The target is a bacterial DUF2442 domain-containing protein.

Target sequence: MSILIQNEPLAYDIKFNDDELMVFLKDGRTLNVPLVWYPSLENATKEELENYELLGDGEGIHWIDLDEDLSIKGFFQGIPMSEGEVA

Starting nanobody, numbered sequentially rather than by an antibody scheme: DVQLVESGGGLVQPGGSLRLSCAASGRTFDNGVMGWFRQAPGKEREFIGAIIVRIAITYYALSEYGRFTISRDNSKNTLYLQMNSLRPEDTAVYYCAALVFKGDDYDGYDEYWGQGTLVTVSS

A model of the two together, with the target as the first chain:
Amino acid sequence: MSILIQNEPLAYDIKFNDDELMVFLKDGRTLNVPLVWYPSLENATKEELENYELLGDGEGIHWIDLDEDLSIKGFFQGIPMSEGEVA
Amino acid sequence: DVQLVESGGGLVQPGGSLRLSCAASGRTFDNGVMGWFRQAPGKEREFIGAIIVRIAITYYALSEYGRFTISRDNSKNTLYLQMNSLRPEDTAVYYCAALVFKGDDYDGYDEYWGQGTLVTVSS
Repeated sequence: MSILIQNEPLAYDIKFNDDELMVFLKDGRTLNVPLVWYPSLENATKEELENYELLGDGEGIHWIDLDEDLSIKGFFQGIPMSEGEVA
Repeated sequence: DVQLVESGGGLVQPGGSLRLSCAASGRTFDNGVMGWFRQAPGKEREFIGAIIVRIAITYYALSEYGRFTISRDNSKNTLYLQMNSLRPEDTAVYYCAALVFKGDDYDGYDEYWGQGTLVTVSS
């Protein structure tokens, strides 16, 4: 059993600054996600970043203007981009 | 295999700071999760925080918010725990742990633990 990824990671809110996306989880943890690994987010305007919706029960984040989806479980698995990552 | 060796523990006064290191040796990896736990005498092991290695996402237990910072030196495969504003309640054996993913699909992982380093916060 691994305590490092034991809980179901569901988001209830996000915030951002110039360098990081902060994902607030229902269990009280906060993920600090460096934007450098998510070029579509890093290059987005503030207005584009603010135009998001949480998917499911908080399992994912969708940015409407960017057509970008990120899963919260994907963050724990170290997936820097969903379908758009170039190898 | 991966071996984890913690260092940097010791005696520190309340209000002080201490930086713990966890050196990973053996097989190197860049895909997994590394984290810190602690266990005080007579208590259950407590999660402190972790870093998702590939993309440097950090997360922390609620009780330690703001005082502790986790970072990693990718070139040295070394995890750090910076502890500030230490209190006697932080006295514990501090453990490093790692999950090393078996593939890009994250089908499974190998789990590794260090032997621990003792931190004593006391006047």

Nothing here rests on measurement: structures and binding outcomes alike are computed predictions.

## Step 1: Positions 55 and 101

The starting nanobody, the first template, receives Ile55 to Leu in CDR2 and Phe101 to Tyr in CDR3. Ile55 lies against target Trp37, Gly78 and Pro80, its backbone hydrogen-bonded to Trp37, while Phe101 only grazes target Phe76 and Gln77. Together the replacements make predicted binding stronger, and the variant becomes the template.

Leu55 keeps the Trp37 and Gly78 contacts. Tyr101 rests on Gln77 and hydrogen-bonds to the Phe76 backbone, although binder Tyr106 loses its bond to the Gln77 backbone. This step alone cannot assign the gain to either replacement.

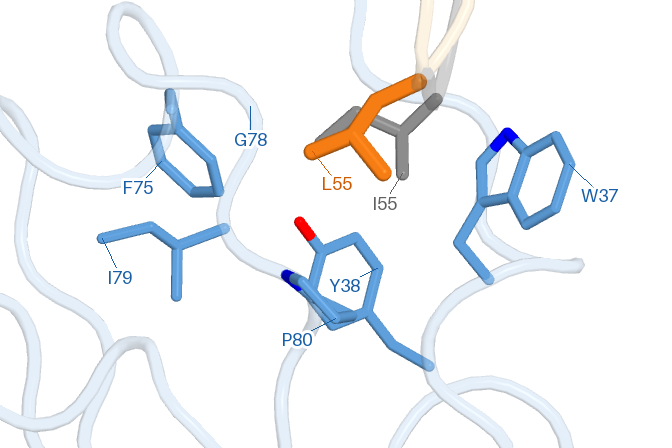
Ile55 to Leu, with the old side chain gray, the new one orange and target residues, including Trp37, Gly78 and Pro80, blue. These views use one predicted model apiece and draw its polar contacts as dashes; the description keeps to bonds found in a majority of the models.

## Step 2: Positions 52 and 58

Ile52 to Trp and Thr58 to His both alter CDR2. Ile52 contacts target Phe76, and Thr58 holds target Asn32 through backbone pairing and additional hydrogen bonding. Set against the template, the variant is predicted to bind far more poorly and is dropped.

No reliable bound arrangement emerges, so its contacts are unknown. One or both larger rings may crowd the interface.

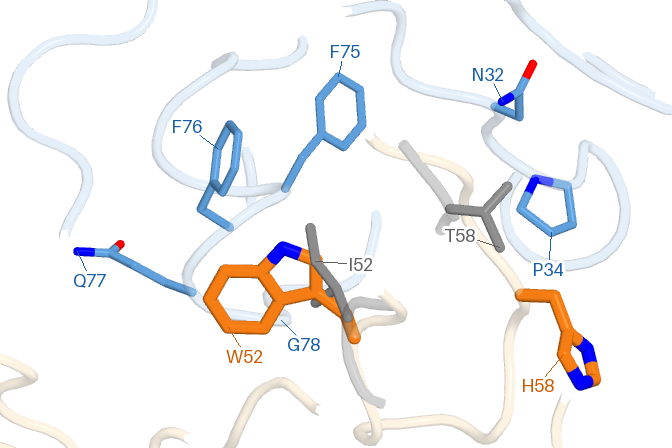
Ile52 to Trp and Thr58 to His, laid onto the template's pose near target Asn32 and Phe76.

## Step 3: Positions 97 and 99

In CDR3, Ala97 to Ser accompanies Leu99 to Phe. Both face the target's N-terminal segment, where Ala97 brushes Leu4 and Leu99 sits against Leu4 and Ile5. When binding is assessed computationally, the variant binds less strongly than the template, which is retained.

Ser97 remains marginal, while Phe99 keeps both contacts and adds target Ser2. The contacts do not explain the decline.

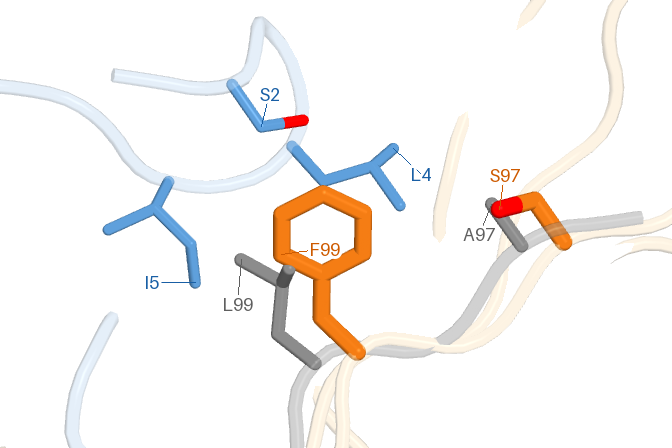
Leu99 to Phe and Ala97 to Ser beside target Ser2, Leu4 and Ile5.

## Step 4: Positions 55 and 56

This step combines Leu55 to Phe with Ala56 to Gly. Leu55 engages target Trp37 and Gly78, whereas Ala56 lies at the fringe of target Asn32, Pro34 and Trp37. Judged against the template, the variant's modelled hold is far looser, and neither replacement is kept.

The binder cannot be placed with confidence. The phenyl ring may be too bulky, or glycine may make CDR2 too flexible.

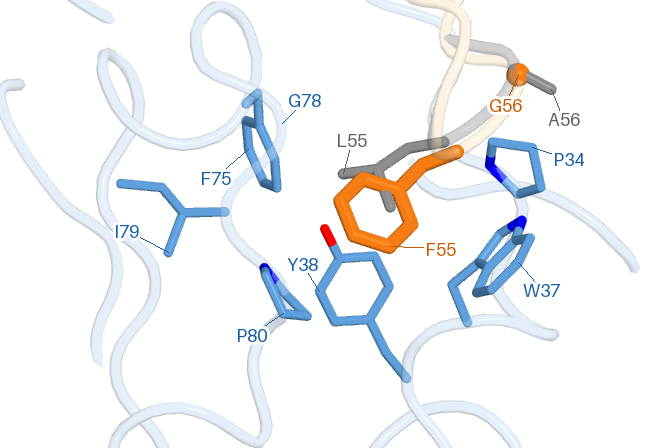
Leu55 to Phe and Ala56 to Gly near target Pro34, Trp37 and Gly78.

## Step 5: Positions 99 and 106

Leu99 to Phe is now paired with Tyr106 to Arg. Leu99 contacts target Leu4 and Ile5, and Tyr106 leans on target Gln77. In terms of predicted binding, the pair makes the nanobody inferior to the template, which stands.

Phe99 touches the same residues as leucine, but Arg106 finds no lasting partner. Losing the tyrosine contact may matter, although Phe99, shared with step 3, is also suspect.

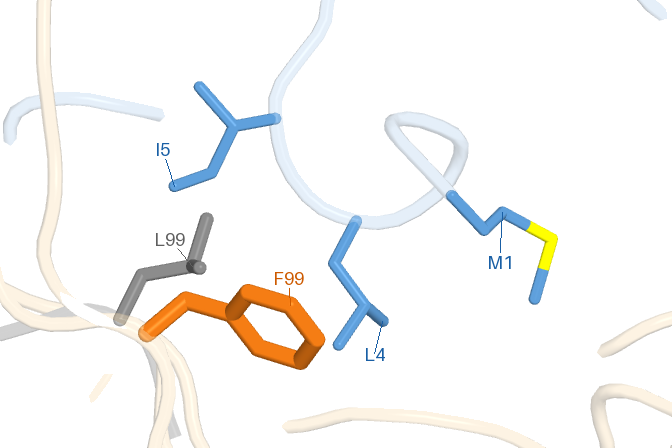
Leu99 to Phe with target Met1, Leu4 and Ile5.

## Step 6: Position 58

Thr58 to Tyr is made alone, at the residue that hydrogen-bonds to Asn32 in a target strand. If this replacement is applied, binding is expected to fall sharply, so threonine stays.

No dependable complex is obtained. Since histidine here accompanies the same result in step 2, a large ring probably fits poorly where the two backbones meet.

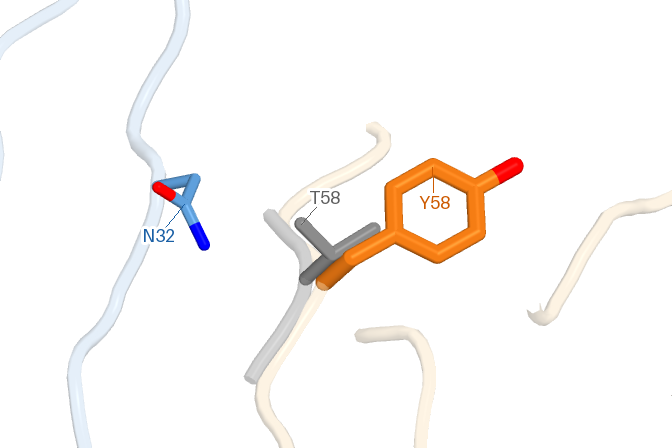
Thr58 to Tyr beside target Asn32.

## Step 7: Positions 59 and 99

The replacements are Tyr59 to Val and Leu99 to Val. Tyr59, in CDR2, rests against target Arg29, Leu31 and Phe76, and Leu99 against target Leu4 and Ile5. The pair makes predicted binding much stronger, and this variant becomes the template.

Both valines preserve those contacts. In the binder's framework, Tyr60 and Leu62 gain backbone-to-backbone hydrogen bonds with target Thr30 and Gly28, respectively, and Phe47 reaches target Arg29, while Thr58 in CDR2 gives up a bond to target Asn32. A compact, strand-favoring valine at 59 plausibly lets the backbones pair over a longer stretch, though this step does not separate the replacements.

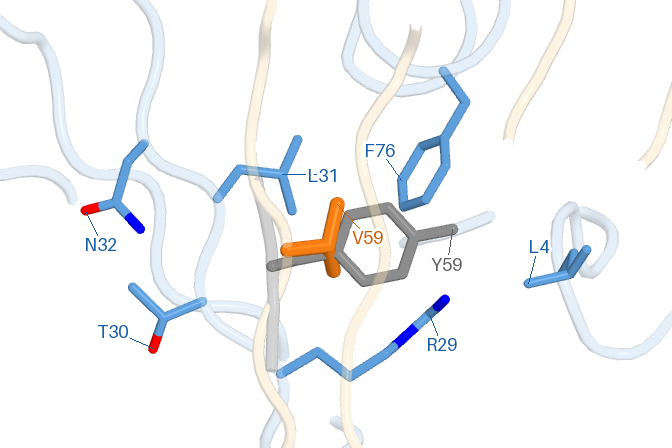
Tyr59 to Val among target Arg29, Thr30, Leu31 and Phe76.

## Step 8: Position 59

Val59 to Tyr restores the earlier side chain while leaving binder Val99 in place. Val59 contacts target Arg29, Leu31 and Phe76. The variant is set against the template, and its computed binding proves far inferior, so valine remains.

Tyr59 keeps these contacts and adds a hydrogen bond to the backbone of target Leu4, yet binder Tyr60 no longer pairs with target Thr30. This isolates position 59 and suggests that strand pairing is worth more than the added side-chain bond.

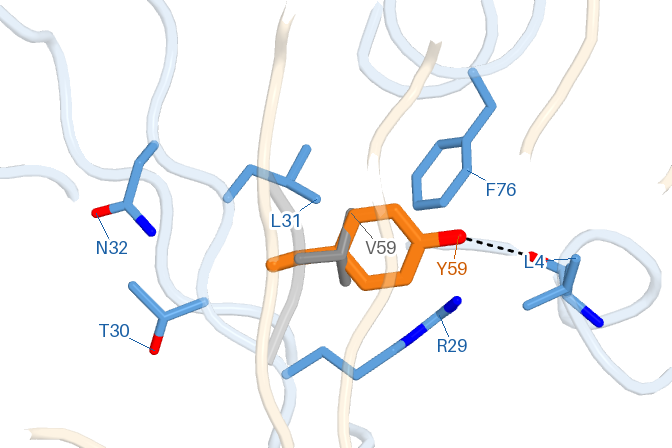
Val59 to Tyr with target Leu4, Arg29, Thr30 and Leu31.

## Step 9: Position 58

Thr58 to Asn exchanges one small polar residue for another. Threonine bonds to target Asn32 through both backbone and side chain. Assessed for predicted binding, the variant holds less strongly than the template and is set aside.

Asn58 preserves the backbone pairing but loses the side-chain bond. That loss is the likely cost, and a new contact between binder Ile52 and target Phe75 apparently fails to offset it.

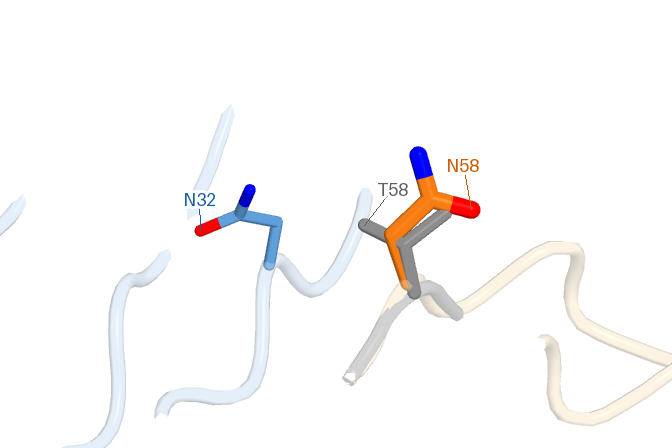
Thr58 to Asn opposite target Asn32.

## Step 10: Position 101

Tyr101 to Phe removes a hydroxyl from a residue that touches target Ile5 and Gln77 and hydrogen-bonds to the backbone of target Phe76. Relative to the template, the variant's predicted hold is firmer, and it becomes the new template.

Phe101 nestles against Ile5, Phe76 and Gln77. Binder Arg54 gains a salt bridge with target Glu83, the backbone of binder Asp104 bonds to Gln77, and binder Tyr106 trades target Ile79 for Ile5. The hydroxyl's bond may not repay the cost of shedding water. The result also hints that Leu55 drives the gain in step 1, although the background differs.

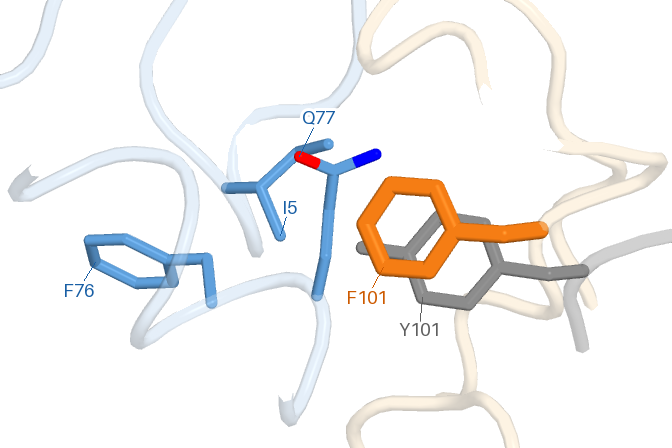
Tyr101 to Phe against target Ile5, Phe76 and Gln77.

## Step 11: Positions 54 and 99

Arg54 to Asn is combined with Val99 to Leu. Arg54 touches target Gly78 and forms the salt bridge to Glu83, while Val99 contacts target Leu4 and Ile5. In modelled binding, the pair leaves the nanobody far inferior to the template and is not adopted.

Asn54 hydrogen-bonds to the Gly78 backbone but, being neutral, cannot form the salt bridge. Leu99 meets target Ser2 instead of the hydrophobic pair, and binder Phe101 loses target Phe76. Either replacement could be responsible.

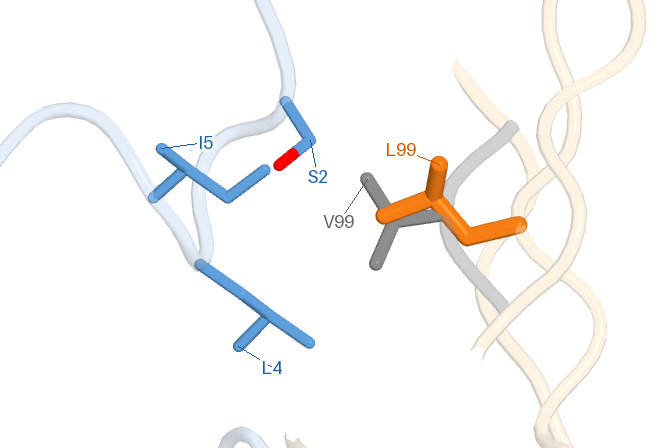
Val99 to Leu near target Ser2, Leu4 and Ile5.

## Step 12: Positions 54 and 97

Here Arg54 to Thr accompanies Ala97 to Leu. Arg54 engages target Gly78 and Glu83, and Ala97 scarcely reaches target Leu4. If both are applied, predicted binding drops steeply, so the template is unchanged.

Thr54 only skims target Trp37, and Leu97 has no stable target contact. The binder shifts, separating its Phe37 from target Leu4 and its Phe47 from target Arg29, despite new contacts elsewhere. The lost charge, the added bulk at 97, or both may underlie this movement.

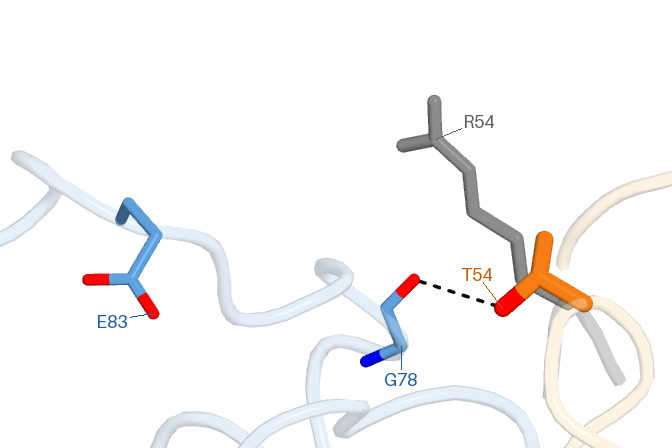
Arg54 to Thr with target Gly78 and Glu83.

## Step 13: Positions 98 and 111

CDR3 receives Ala98 to Ser and Glu111 to Arg. Ala98 has only glancing contact with target Leu4, whereas Glu111 touches and hydrogen-bonds to target Ser2. The replacements make predicted binding much weaker and are discarded.

The bound position becomes uncertain. Reversing the charge near the target's N-terminus may disrupt the Ser2 interaction, but an effect of Ser98 cannot be excluded.

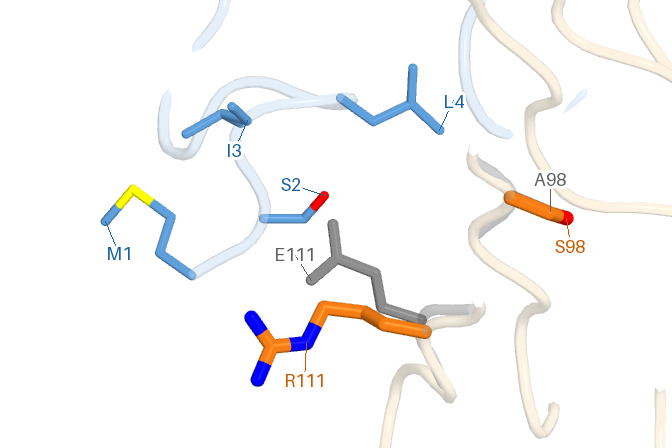
Glu111 to Arg and Ala98 to Ser, laid onto the template's pose beside target Met1 through Leu4.

## Step 14: Positions 57 and 59

Ile57 to Val is joined by Val59 to Tyr. Ile57 sits against target Leu31, Val33 and Phe75, and Val59 against target Arg29 and Leu31. Compared with the template, the variant shows far inferior computed binding and is not carried forward.

The shorter Val57 misses Phe75, Tyr59 again bonds to the backbone of target Leu4, and binder Arg54 loses its salt bridge. Step 8 suggests that tyrosine could suffice for the decline, leaving the cost of Val57 unresolved.

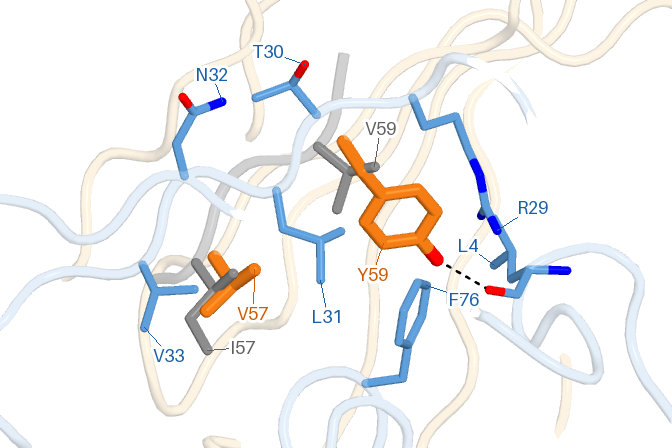
Val59 to Tyr and Ile57 to Val among target Leu4, Arg29, Leu31 and Val33.

## Step 15: Positions 57 and 58

Ile57 to Leu and Thr58 to Leu replace adjacent beta-branched residues. Ile57 contacts target Leu31, Val33 and Phe75, while Thr58 pairs with target Asn32. On assessment, the variant is predicted to bind much less strongly than the template, which is kept.

Leu57 exchanges Leu31 for target Trp37, and Leu58 loses the hydrogen bonds to Asn32. The binder's Arg54 salt bridge and Leu55 backbone bond also disappear, suggesting that CDR2 as a whole sits less well.

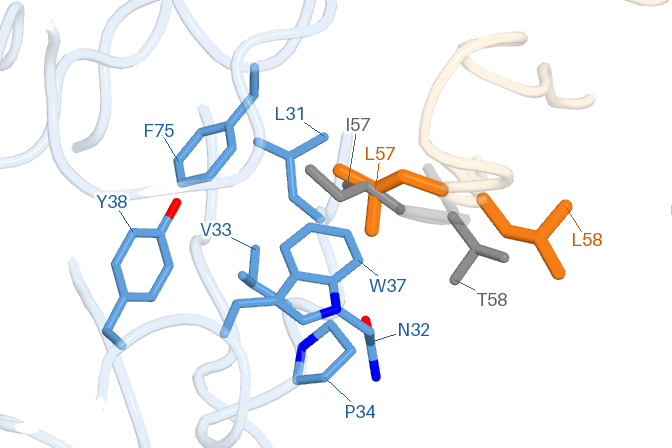
Ile57 to Leu and Thr58 to Leu near target Leu31, Asn32, Trp37 and Phe75.

## Step 16: Positions 56 and 99

Ala56 to Pro is paired with Val99 to Ala. Ala56 lightly touches target Asn32 and Pro34, and Val99 lies against target Leu4 and Ile5. Judged against the template, the variant's expected hold is far looser, and the template stands.

Ala99 retains both contacts. Pro56 meets target Trp37, but binder Leu55 loses its backbone bond to that residue and its contact with target Tyr38, and the Arg54 salt bridge breaks. Proline may distort CDR2, although the smaller side chain at 99 could contribute.

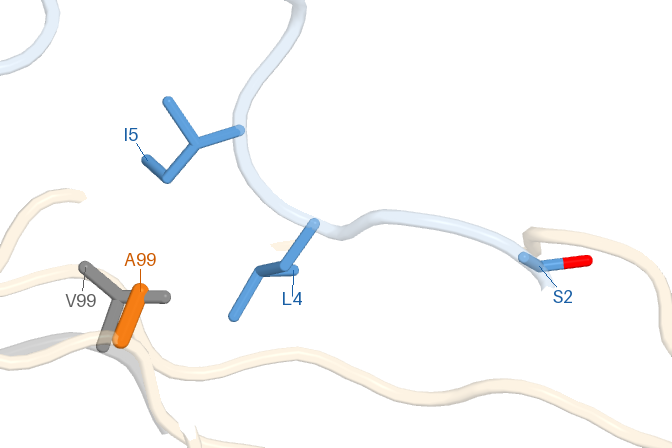
Val99 to Ala beside target Ser2, Leu4 and Ile5.

## What the predictions favor

The best design is the template from step 10, predicted to bind far better than the start. It carries Ile55 to Leu, Tyr59 to Val and Leu99 to Val.

Final sequence: DVQLVESGGGLVQPGGSLRLSCAASGRTFDNGVMGWFRQAPGKEREFIGAIIVRLAITVYALSEYGRFTISRDNSKNTLYLQMNSLRPEDTAVYYCAAVVFKGDDYDGYDEYWGQGTLVTVSS

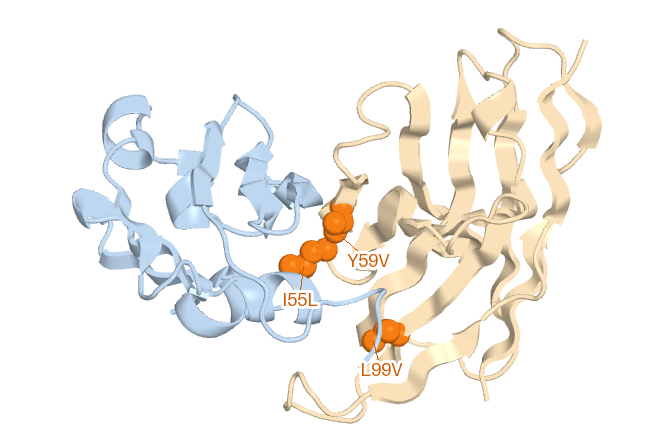
The final complex, with the target pale blue, the binder pale orange and side chains that differ from the start as orange spheres.

The predictions favor a binder whose backbone at 58, 60 and 62 pairs with the target strand from Gly28 to Asn32. Single replacements give the clearest preferences: a small, hydrogen-bonding threonine at 58, a compact valine at 59, and phenylalanine over tyrosine at 101, against target Ile5, Phe76 and Gln77.

Paired replacements give more tentative support to aliphatic side chains at binder positions 55, 57 and 99: leucine beside target Trp37, isoleucine against target Leu31, Val33 and Phe75, and valine on target Leu4 and Ile5. They likewise favor keeping binder Arg54 opposite target Glu83, binder Glu111 beside target Ser2, and the binder's aromatic Tyr106.

The predictions argue against rings at 58 and 59 and, less certainly, against rings at 52, 55 and 99 or glycine and proline at 56. An added side-chain hydrogen bond does not ensure better predicted binding, particularly when it comes at the expense of backbone pairing.